User: The target is human BTB/POZ domain-containing protein 19 (BTBD19): MEPLGLVVHGKAEPFSAALRSLVNNPRYSDVCFVVGQERQEVFAHRCLLACRCNFFQRLLGTEPGPGVPSPVVLSTVPTEAFLAVLEFLYTNSVKLYRHSVLEVLTAAVEYGLEELRELCLQFVVKVLDVDLVCEALQVAVTFGLGQLQERCVAFIEAHSQEALRTRGFLELSAAALLPLLRSDKLCVDEAELVRAARSWARVGAAVLERPVAEVAAPVVKELRLALLAPAELSALEEQNRQEPLIPVEQIVEAWKCHALRRGDEARGAPCRRRRGTLPREHHRFLDLSFK
The starting nanobody is: EVQLVESGGGLVQAGGSLRLFCAASGFTVSDNYMAWLRQAPGKRREWVALIYSGTSTDYADSVKDRFTISRDNAKNTVSLQMNSLKPEDTAIYFCAKQTYSSRWGTYDHWGQGTQVTVSS

Predicted starting complex, target first:
Amino acid sequence: MEPLGLVVHGKAEPFSAALRSLVNNPRYSDVCFVVGQERQEVFAHRCLLACRCNFFQRLLGTEPGPGVPSPVVLSTVPTEAFLAVLEFLYTNSVKLYRHSVLEVLTAAVEYGLEELRELCLQFVVKVLDVDLVCEALQVAVTFGLGQLQERCVAFIEAHSQEALRTRGFLELSAAALLPLLRSDKLCVDEAELVRAARSWARVGAAVLERPVAEVAAPVVKELRLALLAPAELSALEEQNRQEPLIPVEQIVEAWKCHALRRGDEARGAPCRRRRGTLPREHHRFLDLSFK
Amino acid sequence: EVQLVESGGGLVQAGGSLRLFCAASGFTVSDNYMAWLRQAPGKRREWVALIYSGTSTDYADSVKDRFTISRDNAKNTVSLQMNSLKPEDTAIYFCAKQTYSSRWGTYDHWGQGTQVTVSS
């Protein structure tokens, strides 16, 4: 009969507390990061980073270079998010906050930290609200996080008017806005959605220093102009003359839909009502599902 | 042109209260994320509180449950109510406007700051 080995465990919290004391601590440190726009110095320990994270293993290498050590610049991550990543790498735990979780999630994805990413995703879902949802959608689309994207889209569908008025909505990429504009479940009327799209394009135009129409081009075909009444289309046409947003051809197609009274042979999604579409007299010839 | 002007700082005894104000011009406070930050002597500037364009707020752990950020849309101001003040809260307090870049912790405009001193 052979002797049996037994795995024994010390207390986890004293072990974690000891390692936590090394986070951003120059004692025993062998690498310095310059982090964020404030260029804050953050001290770290290569062995902990490299053994816990392949991104840092590749970034830092196995040994410091010859000569005077140079700081590693990480200009795109906020300092608080970077410190959260270090705490997780050192202690396998971290406290998450609503104001910084999306930046921690972004860092977790970029650094290939799958467990931290999943923990951040769970936290985002718990704290999701009208003020956060569009920024969360942007992160989900940027990194292909399908479950988060579906949750954000569903939240926005349920709170459409509030969400469309947020700063986070105005800052969405075209790629993040497309899933929203394709949704039949939006609780907003198409006239208001057109106004929201114009506001979105104006902010993008200012930020990107591009014409409003160029910013809007990737998304405007998802606007369902056939749902607008003739007076609303006329007003849109005048607004479009003053500030181009929508190609004239798309407006013409909506006028053709009115003039020819063709609902059942019209394009599918551009004519289909949304949950929040307010009724107009002409909608009855567009609504093929009630024939 | 964007300007931020802080006021309401001063000397207060530990355990006391103080209310800071930030008057904004050149933009609408309710359309932006607004923050309070502070810089204690010999320390780096640290984030204190954030108010989103909606109703949500967030606080640093060191001030949670003691400080309250709010805004007055009619006056286009942001305020910070500071209760149960401690000597550690002594700092210059800054009001800041967050950028449209959607990156947390990025600010494109700052006030001049207002001094808060908490005596023991």
């Amino acid at each position: 009969m052979e002797p049996l080995g037994l795995v024994v465990h010390g207390k986890a919290e004293p072990f974690s507390a000891a390692l936590r004391s090394l986070v951003n601590n120059p004692r025993y440190s062998d690498v310095c990061f310059v982090v964020g726009q404030e260029r804050q110095e953050v001290f770290a320990h290569r062995c902990l980073l490299a053994c816990r994270c392949n991104f840092f293993q590749r970034l830092l290498g196995t040994e410091p270079g010859p000569g005077v050590p140079s700081p590693v610049v990480l200009s795109t991550v906020p300092t608080e998010a970077f410190l959260a990543v270090l705490e997780f790498l050192y202690t396998n735990s971290v406290k998450l906050y609503r104001h910084s979780v999306l930046e921690v999630l972004t860092a977790a994805v970029e650094y290939g930290l799958e467990e931290l990413r999943e923990l951040c995703l769970q936290f985002v879902v718990k704290v999701l609200d009208v003020d956060l949802v569009c920024e969360a959608l942007q992160v989900a689309v940027t990194f292909g996080l399908g479950q988060l994207q579906e949750r954000c889209v569903a939240f926005i569908e349920a709170h459409s008017q509030e969400a469309l008025r947020t700063r986070g909505f105005l800052e969405l990429s075209a790629a993040a806005l497309l899933p929203l504009l394709r949704s039949d479940k939006l609780c907003v009327d198409e006239a208001e959605l057109v106004r929201a799209a114009r506001s979105w394009a104006r902010v993008g135009a200012a930020v990107l220093e591009r014409p409003v129409a160029e910013v809007a081009a990737p998304v405007v075909k998802e606007l369902r102009l056939a749902l607008l009444a003739p007076a609303e289309l006329s007003a849109l046409e005048e607004q479009n003359r003053q500030e181009p947003l929508i190609p004239v051809e798309q407006i013409v197609e909506a006028w053709k839909c009115h003039a020819l009274r063709r609902g059942d042979e019209a394009r599918g999604a551009p004519c289909r009502r949304r949950r929040g579409t307010l009724p107009r007299e002409h909608h009855r010839f567009l609504d093929l599902s009630f024939k | 042109e964007v300007q931020l002007v802080e006021s309401g700082g001063g000397l207060v005894q530990a355990g006391g209260s103080l209310r800071l104000f930030c008057a904004a011009s050149g933009f609408t406070v309710s359309d932006n994320y607004m923050a309070w930050l502070r810089q204690a002597p010999g320390k780096r500037r640290e984030w204190v509180a954030l108010i989103y364009s909606g109703t949500s707020t967030d606080y640093a752990d060191s001030v949670k449950d003691r400080f309250t950020i709010s805004r007055d849309n009619a006056k286009n101001t942001v305020s910070l109510q500071m209760n149960s003040l401690k000597p550690e809260d002594t700092a210059i307090y800054f009001c800041a406007k967050q950028t449209y870049s959607s990156r947390w912790g990025t600010y494109d405009h700052w006030g001049q700051g207002t001094q808060v001193t908490v005596s023991s």

Reply: Every structure and binding outcome here comes from prediction rather than measurement.

User: Numbering each chain sequentially, what does the binder replacement T57Y in CDR2 do?

Reply: T57Y is predicted to weaken binding. The backbone of T57 hydrogen bonds to target R98, but with tyrosine there is no reliable model of the complex, so the new contacts are unknown. The ring may be too bulky here. The starting sequence remains the working design.

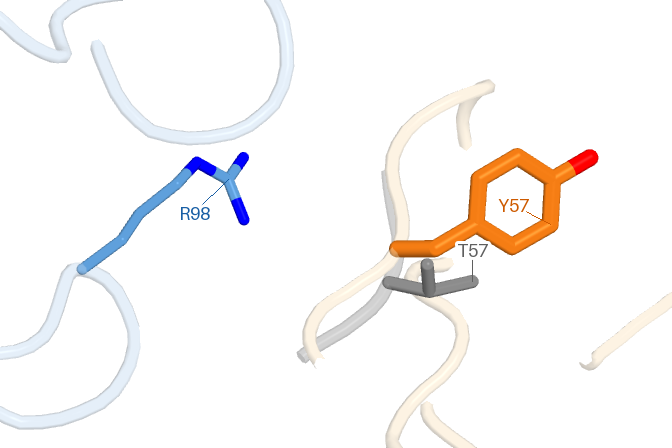
T57Y is shown with target R98, with the old side chain in gray, the new one in orange and the target in blue. The close-ups each come from a single predicted structure, whose polar contacts are dashed; the text goes by what most predictions agree on, which may be fewer bonds.

User: What about T99N in CDR3?

Reply: Predicted binding is about the same with T99N. Both residues hydrogen bond to target R167 through the backbone, which may explain the tolerance. Other contacts are traded: binder Q98 loses its backbone bond to target R167, for example, while binder Y100 gains one. The replacement is not kept.

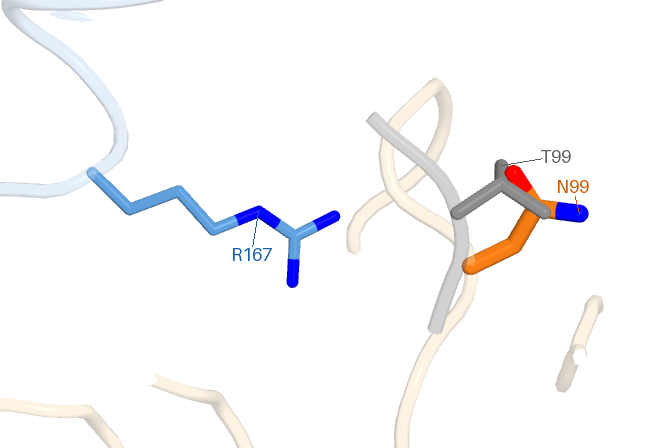
T99N is shown beside target R167.

User: And T99G, at the same position?

Reply: With T99G the modelled interaction gets stronger. Glycine keeps the backbone hydrogen bond to target R167, and binder W104 stops packing against target E103, so the contacts do not explain the gain. Glycine may let the loop adopt a shape less accessible to threonine or asparagine. T99G enters the working design.

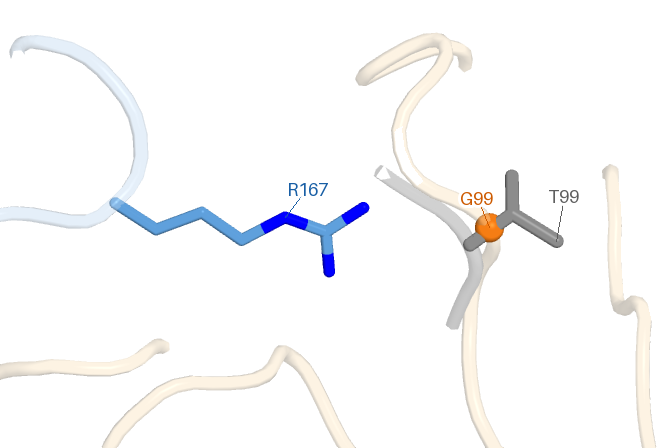
This view shows T99G and target R167.

User: The next round is S53H in CDR2. How does it fare?

Reply: Predicted binding is much weaker with S53H. In the working design, S53 hydrogen bonds to the backbone of target R167, whereas the histidine variant cannot be placed with confidence. A small hydroxyl can approach a backbone closely, and an imidazole ring probably cannot fit the same space. Serine stays.

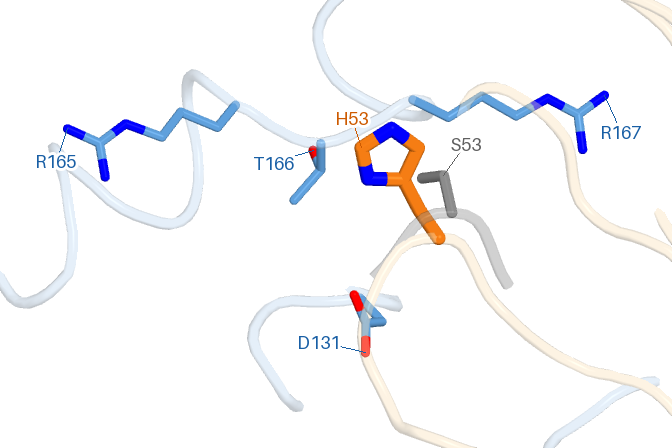
S53H appears with target D131, R165, T166 and R167.

User: What happens with Y33I in CDR1?

Reply: Y33I is predicted to weaken binding greatly. Y33 hydrogen bonds to target E135 and lies against both that residue and target R167. Isoleucine has no hydroxyl and less reach, so it plausibly fills neither role, though its complex is too uncertain to read contacts from. The working design keeps tyrosine.

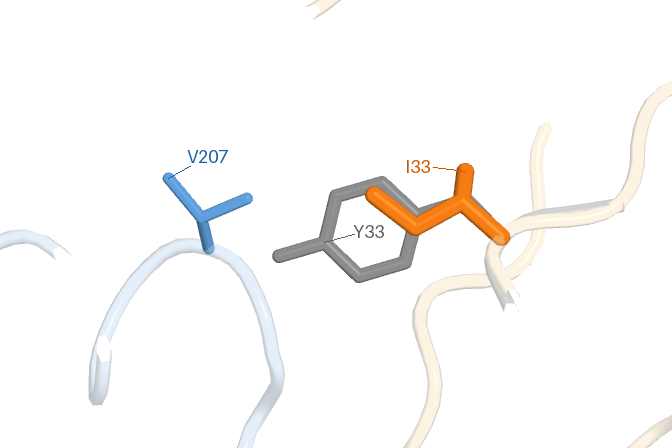
Y33I is drawn with target V207, with the old binder laid onto the new pose.

User: How does D58N in CDR2 compare with the working design?

Reply: The modelled interaction gets far weaker with D58N. D58 forms a salt bridge with target R98, rests against target H99 and hydrogen bonds to that histidine's backbone. No dependable pose emerges for asparagine. Since it is nearly the same size but neutral, the lost charge is the likely cause. D58 is retained.

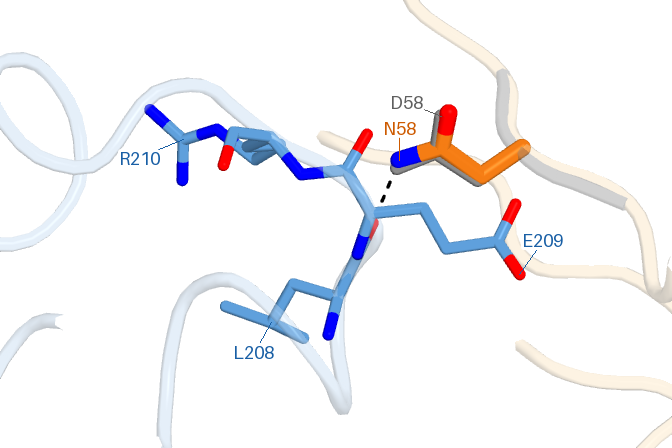
D58N is shown with target L208, E209 and R210, with the old binder superimposed on the new pose.

User: Back in CDR1, what does Y33P do?

Reply: Y33P makes predicted binding much weaker. Proline offers neither the hydroxyl nor the aromatic surface that tyrosine presents to target E135 and R167, and it may also distort the loop. That is an inference, because the variant's placement is uncertain. It is set aside.

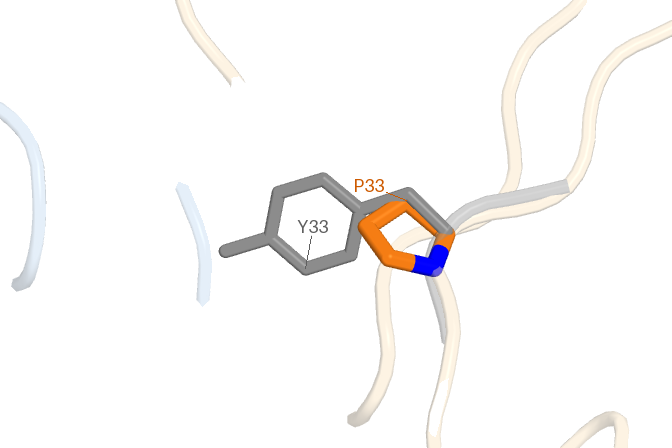
Y33P is shown with the old binder laid onto the new pose and no target residue close enough to draw.

User: What comes of S101Y in CDR3?

Reply: S101Y is predicted to strengthen binding greatly. Serine only grazes target R167 and E171. Tyrosine packs against target E171 and V207, and its backbone hydrogen bonds to that glutamate. The ring probably covers nonpolar surface that serine cannot reach, outweighing the loss of the bond from binder D58 to the backbone of target H99. S101Y joins T99G in the working design.

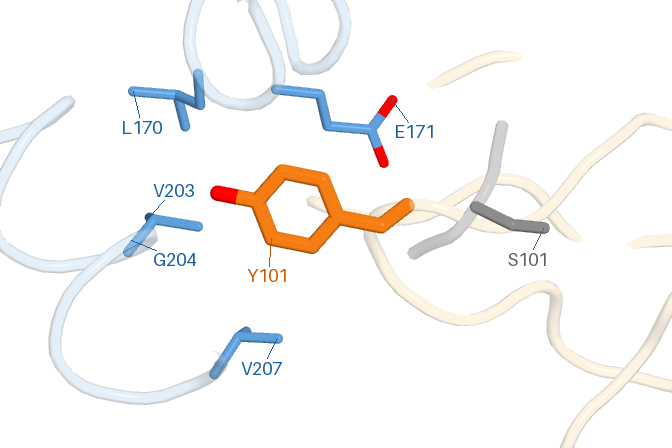
S101Y appears among target L170, E171, V203, G204 and V207.

User: And Y52D in CDR2?

Reply: Predicted binding is far weaker with Y52D. Y52 lies against target R98 and D131, while the aspartate variant has no trustworthy pose. The replacement removes a broad ring and could put a negative charge beside target D131, and either might account for the result. Y52 stays.

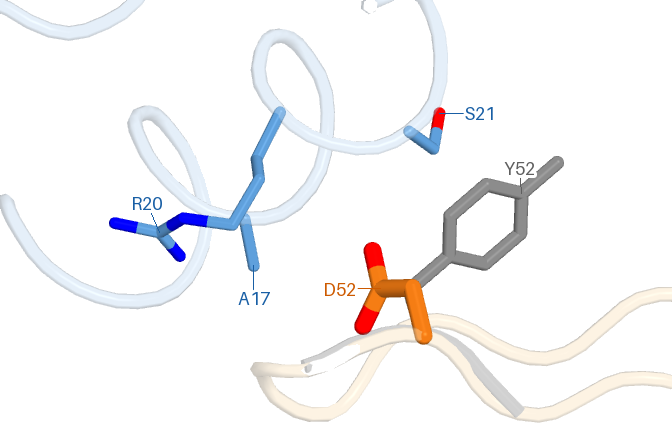
Y52D is drawn with target A17, R20 and S21, with the old binder overlaid on the new pose.

User: What does the round with T55S, also in CDR2, show?

Reply: T55S leaves predicted binding essentially unchanged. The backbone of T55 hydrogen bonds to target D131, which serine only brushes. Binder S56 loses its bond to target D129 and binder T106 its contact with target Q37, while binder T57 gains a backbone bond to target R98. These shifts may offset one another, and the replacement is not carried forward.

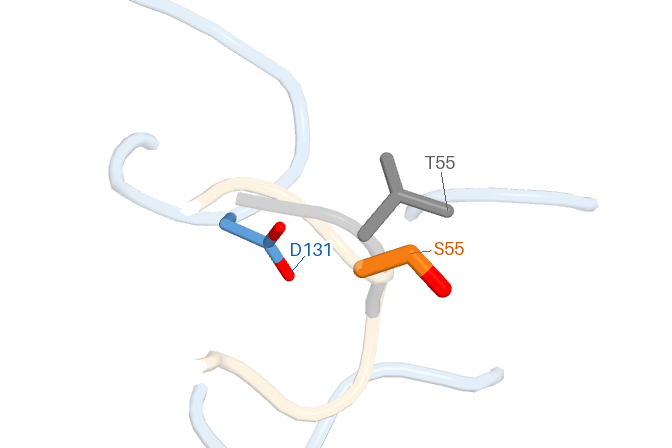
T55S is shown next to target D131.

User: How about T55G?

Reply: The modelled interaction gets stronger with T55G. Glycine preserves the backbone hydrogen bond to target D131. Elsewhere, binder Y100 gains packing against target L170, and binder S56 loses its bond to target D129. Since trimming to serine makes little difference, the benefit may come from glycine's backbone freedom in this turn. The working design now carries T55G, T99G and S101Y.

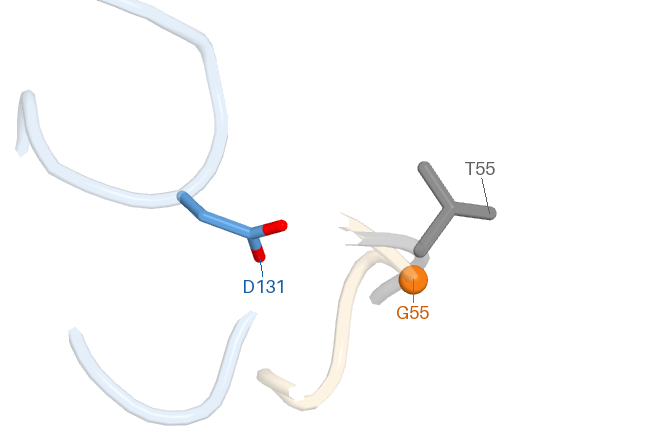
This view shows T55G and target D131.

User: What is the effect of Q98Y in CDR3?

Reply: Predicted binding stays about level with Q98Y. Tyrosine keeps the backbone hydrogen bond to target R167 but loses glutamine's packing there. Binder N32 gains a bond to that arginine, binder G55 loses its bond to target D131, and binder Y100 trades target L170 for V207. The changes appear to balance, and the working design keeps Q98.

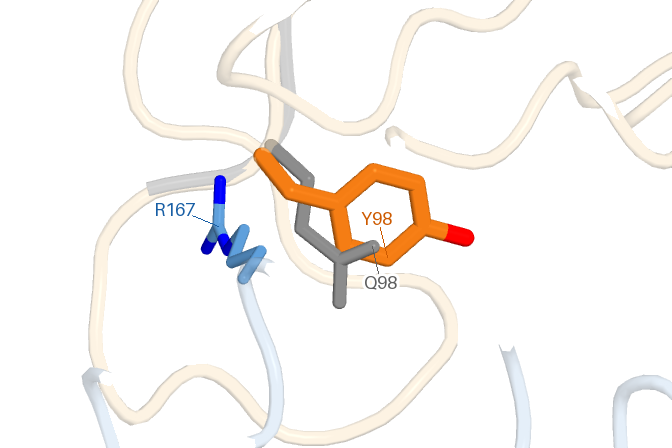
Q98Y is drawn beside target R167.

User: What about Y33E in CDR1?

Reply: Y33E is predicted to weaken binding. Glutamate still packs against target R167 and adds a salt bridge to it, but tyrosine's hydrogen bond and packing with target E135 give way to two negative charges close together. Binder Q98 also loses its backbone bond to target R167. Repulsion probably outweighs the salt bridge, though that bridge may explain why glutamate costs less than isoleucine or proline does in earlier rounds. Y33 remains.

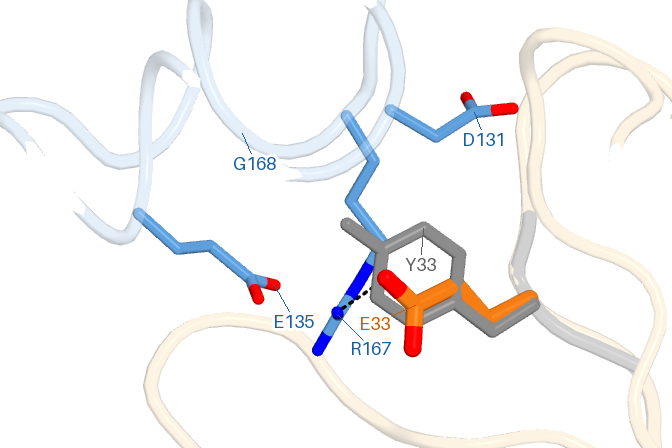
Y33E appears with target D131, E135, R167 and G168.

User: And G55Y in CDR2?

Reply: With G55Y the modelled interaction gets weaker. The backbone bond to target D131 survives, but binder S56 trades its bond to target R98 for one to target D129. Farther away, binder R44 loses contact with target Q40, and binder D61 loses its salt bridge with target K95. A bulky, less flexible residue in the turn may shift how the whole nanobody sits. Glycine is kept.

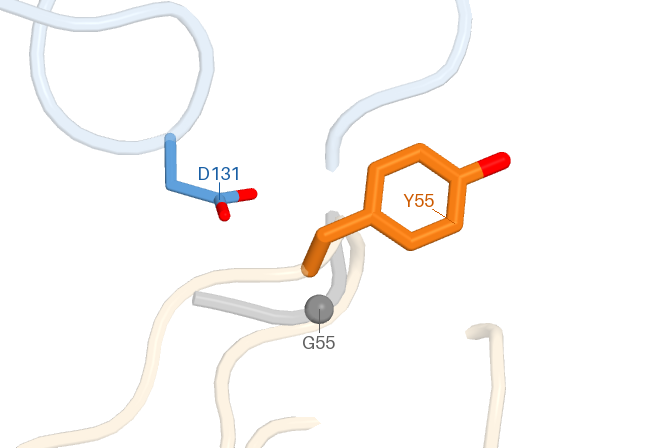
G55Y is shown with target D131.

User: Which design ranks highest overall?

Reply: The working design with T55G, T99G and S101Y does, and its predicted binding is much stronger than that of the start.
Its sequence is: EVQLVESGGGLVQAGGSLRLFCAASGFTVSDNYMAWLRQAPGKRREWVALIYSGGSTDYADSVKDRFTISRDNAKNTVSLQMNSLKPEDTAIYFCAKQGYYSRWGTYDHWGQGTQVTVSS

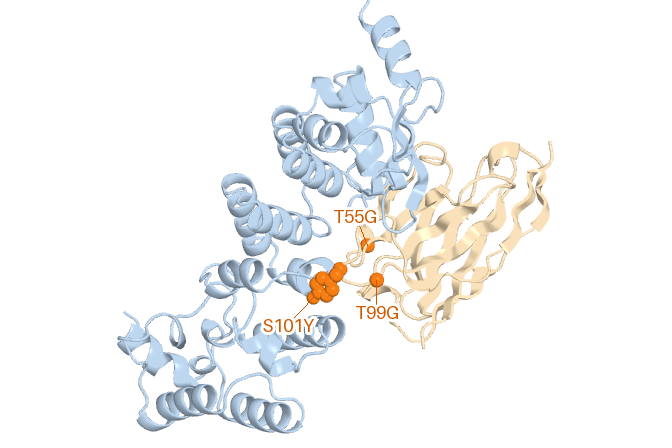
The whole final complex is shown with the target in pale blue, the binder in pale orange and the side chains that differ from the start as orange spheres.

User: What does this target want from a binder?

Reply: The predictions favor matched charges and hydrogen bonds around target R98, H99 and D131: an acidic side chain at binder position 58, an aromatic ring at 52, and a CDR2 turn that bonds through its backbone. Around target E135 and R167, they favor tyrosine at binder position 33 and a small serine at 53. Against target E171, V203 and V207, they favor a large aromatic side chain at binder position 101. Glycine does best among the residues tried at binder positions 55 and 99, where the backbone makes the contact.

Binder W47, S56, D61, Y100, R103 and W104 also contribute modelled contacts, but no round tests them. The predictions argue against bulky rings at binder positions 53, 55 and 57, against neutralizing D58, and against giving up the tyrosines at 33 and 52, including for acidic residues that would face the target's own.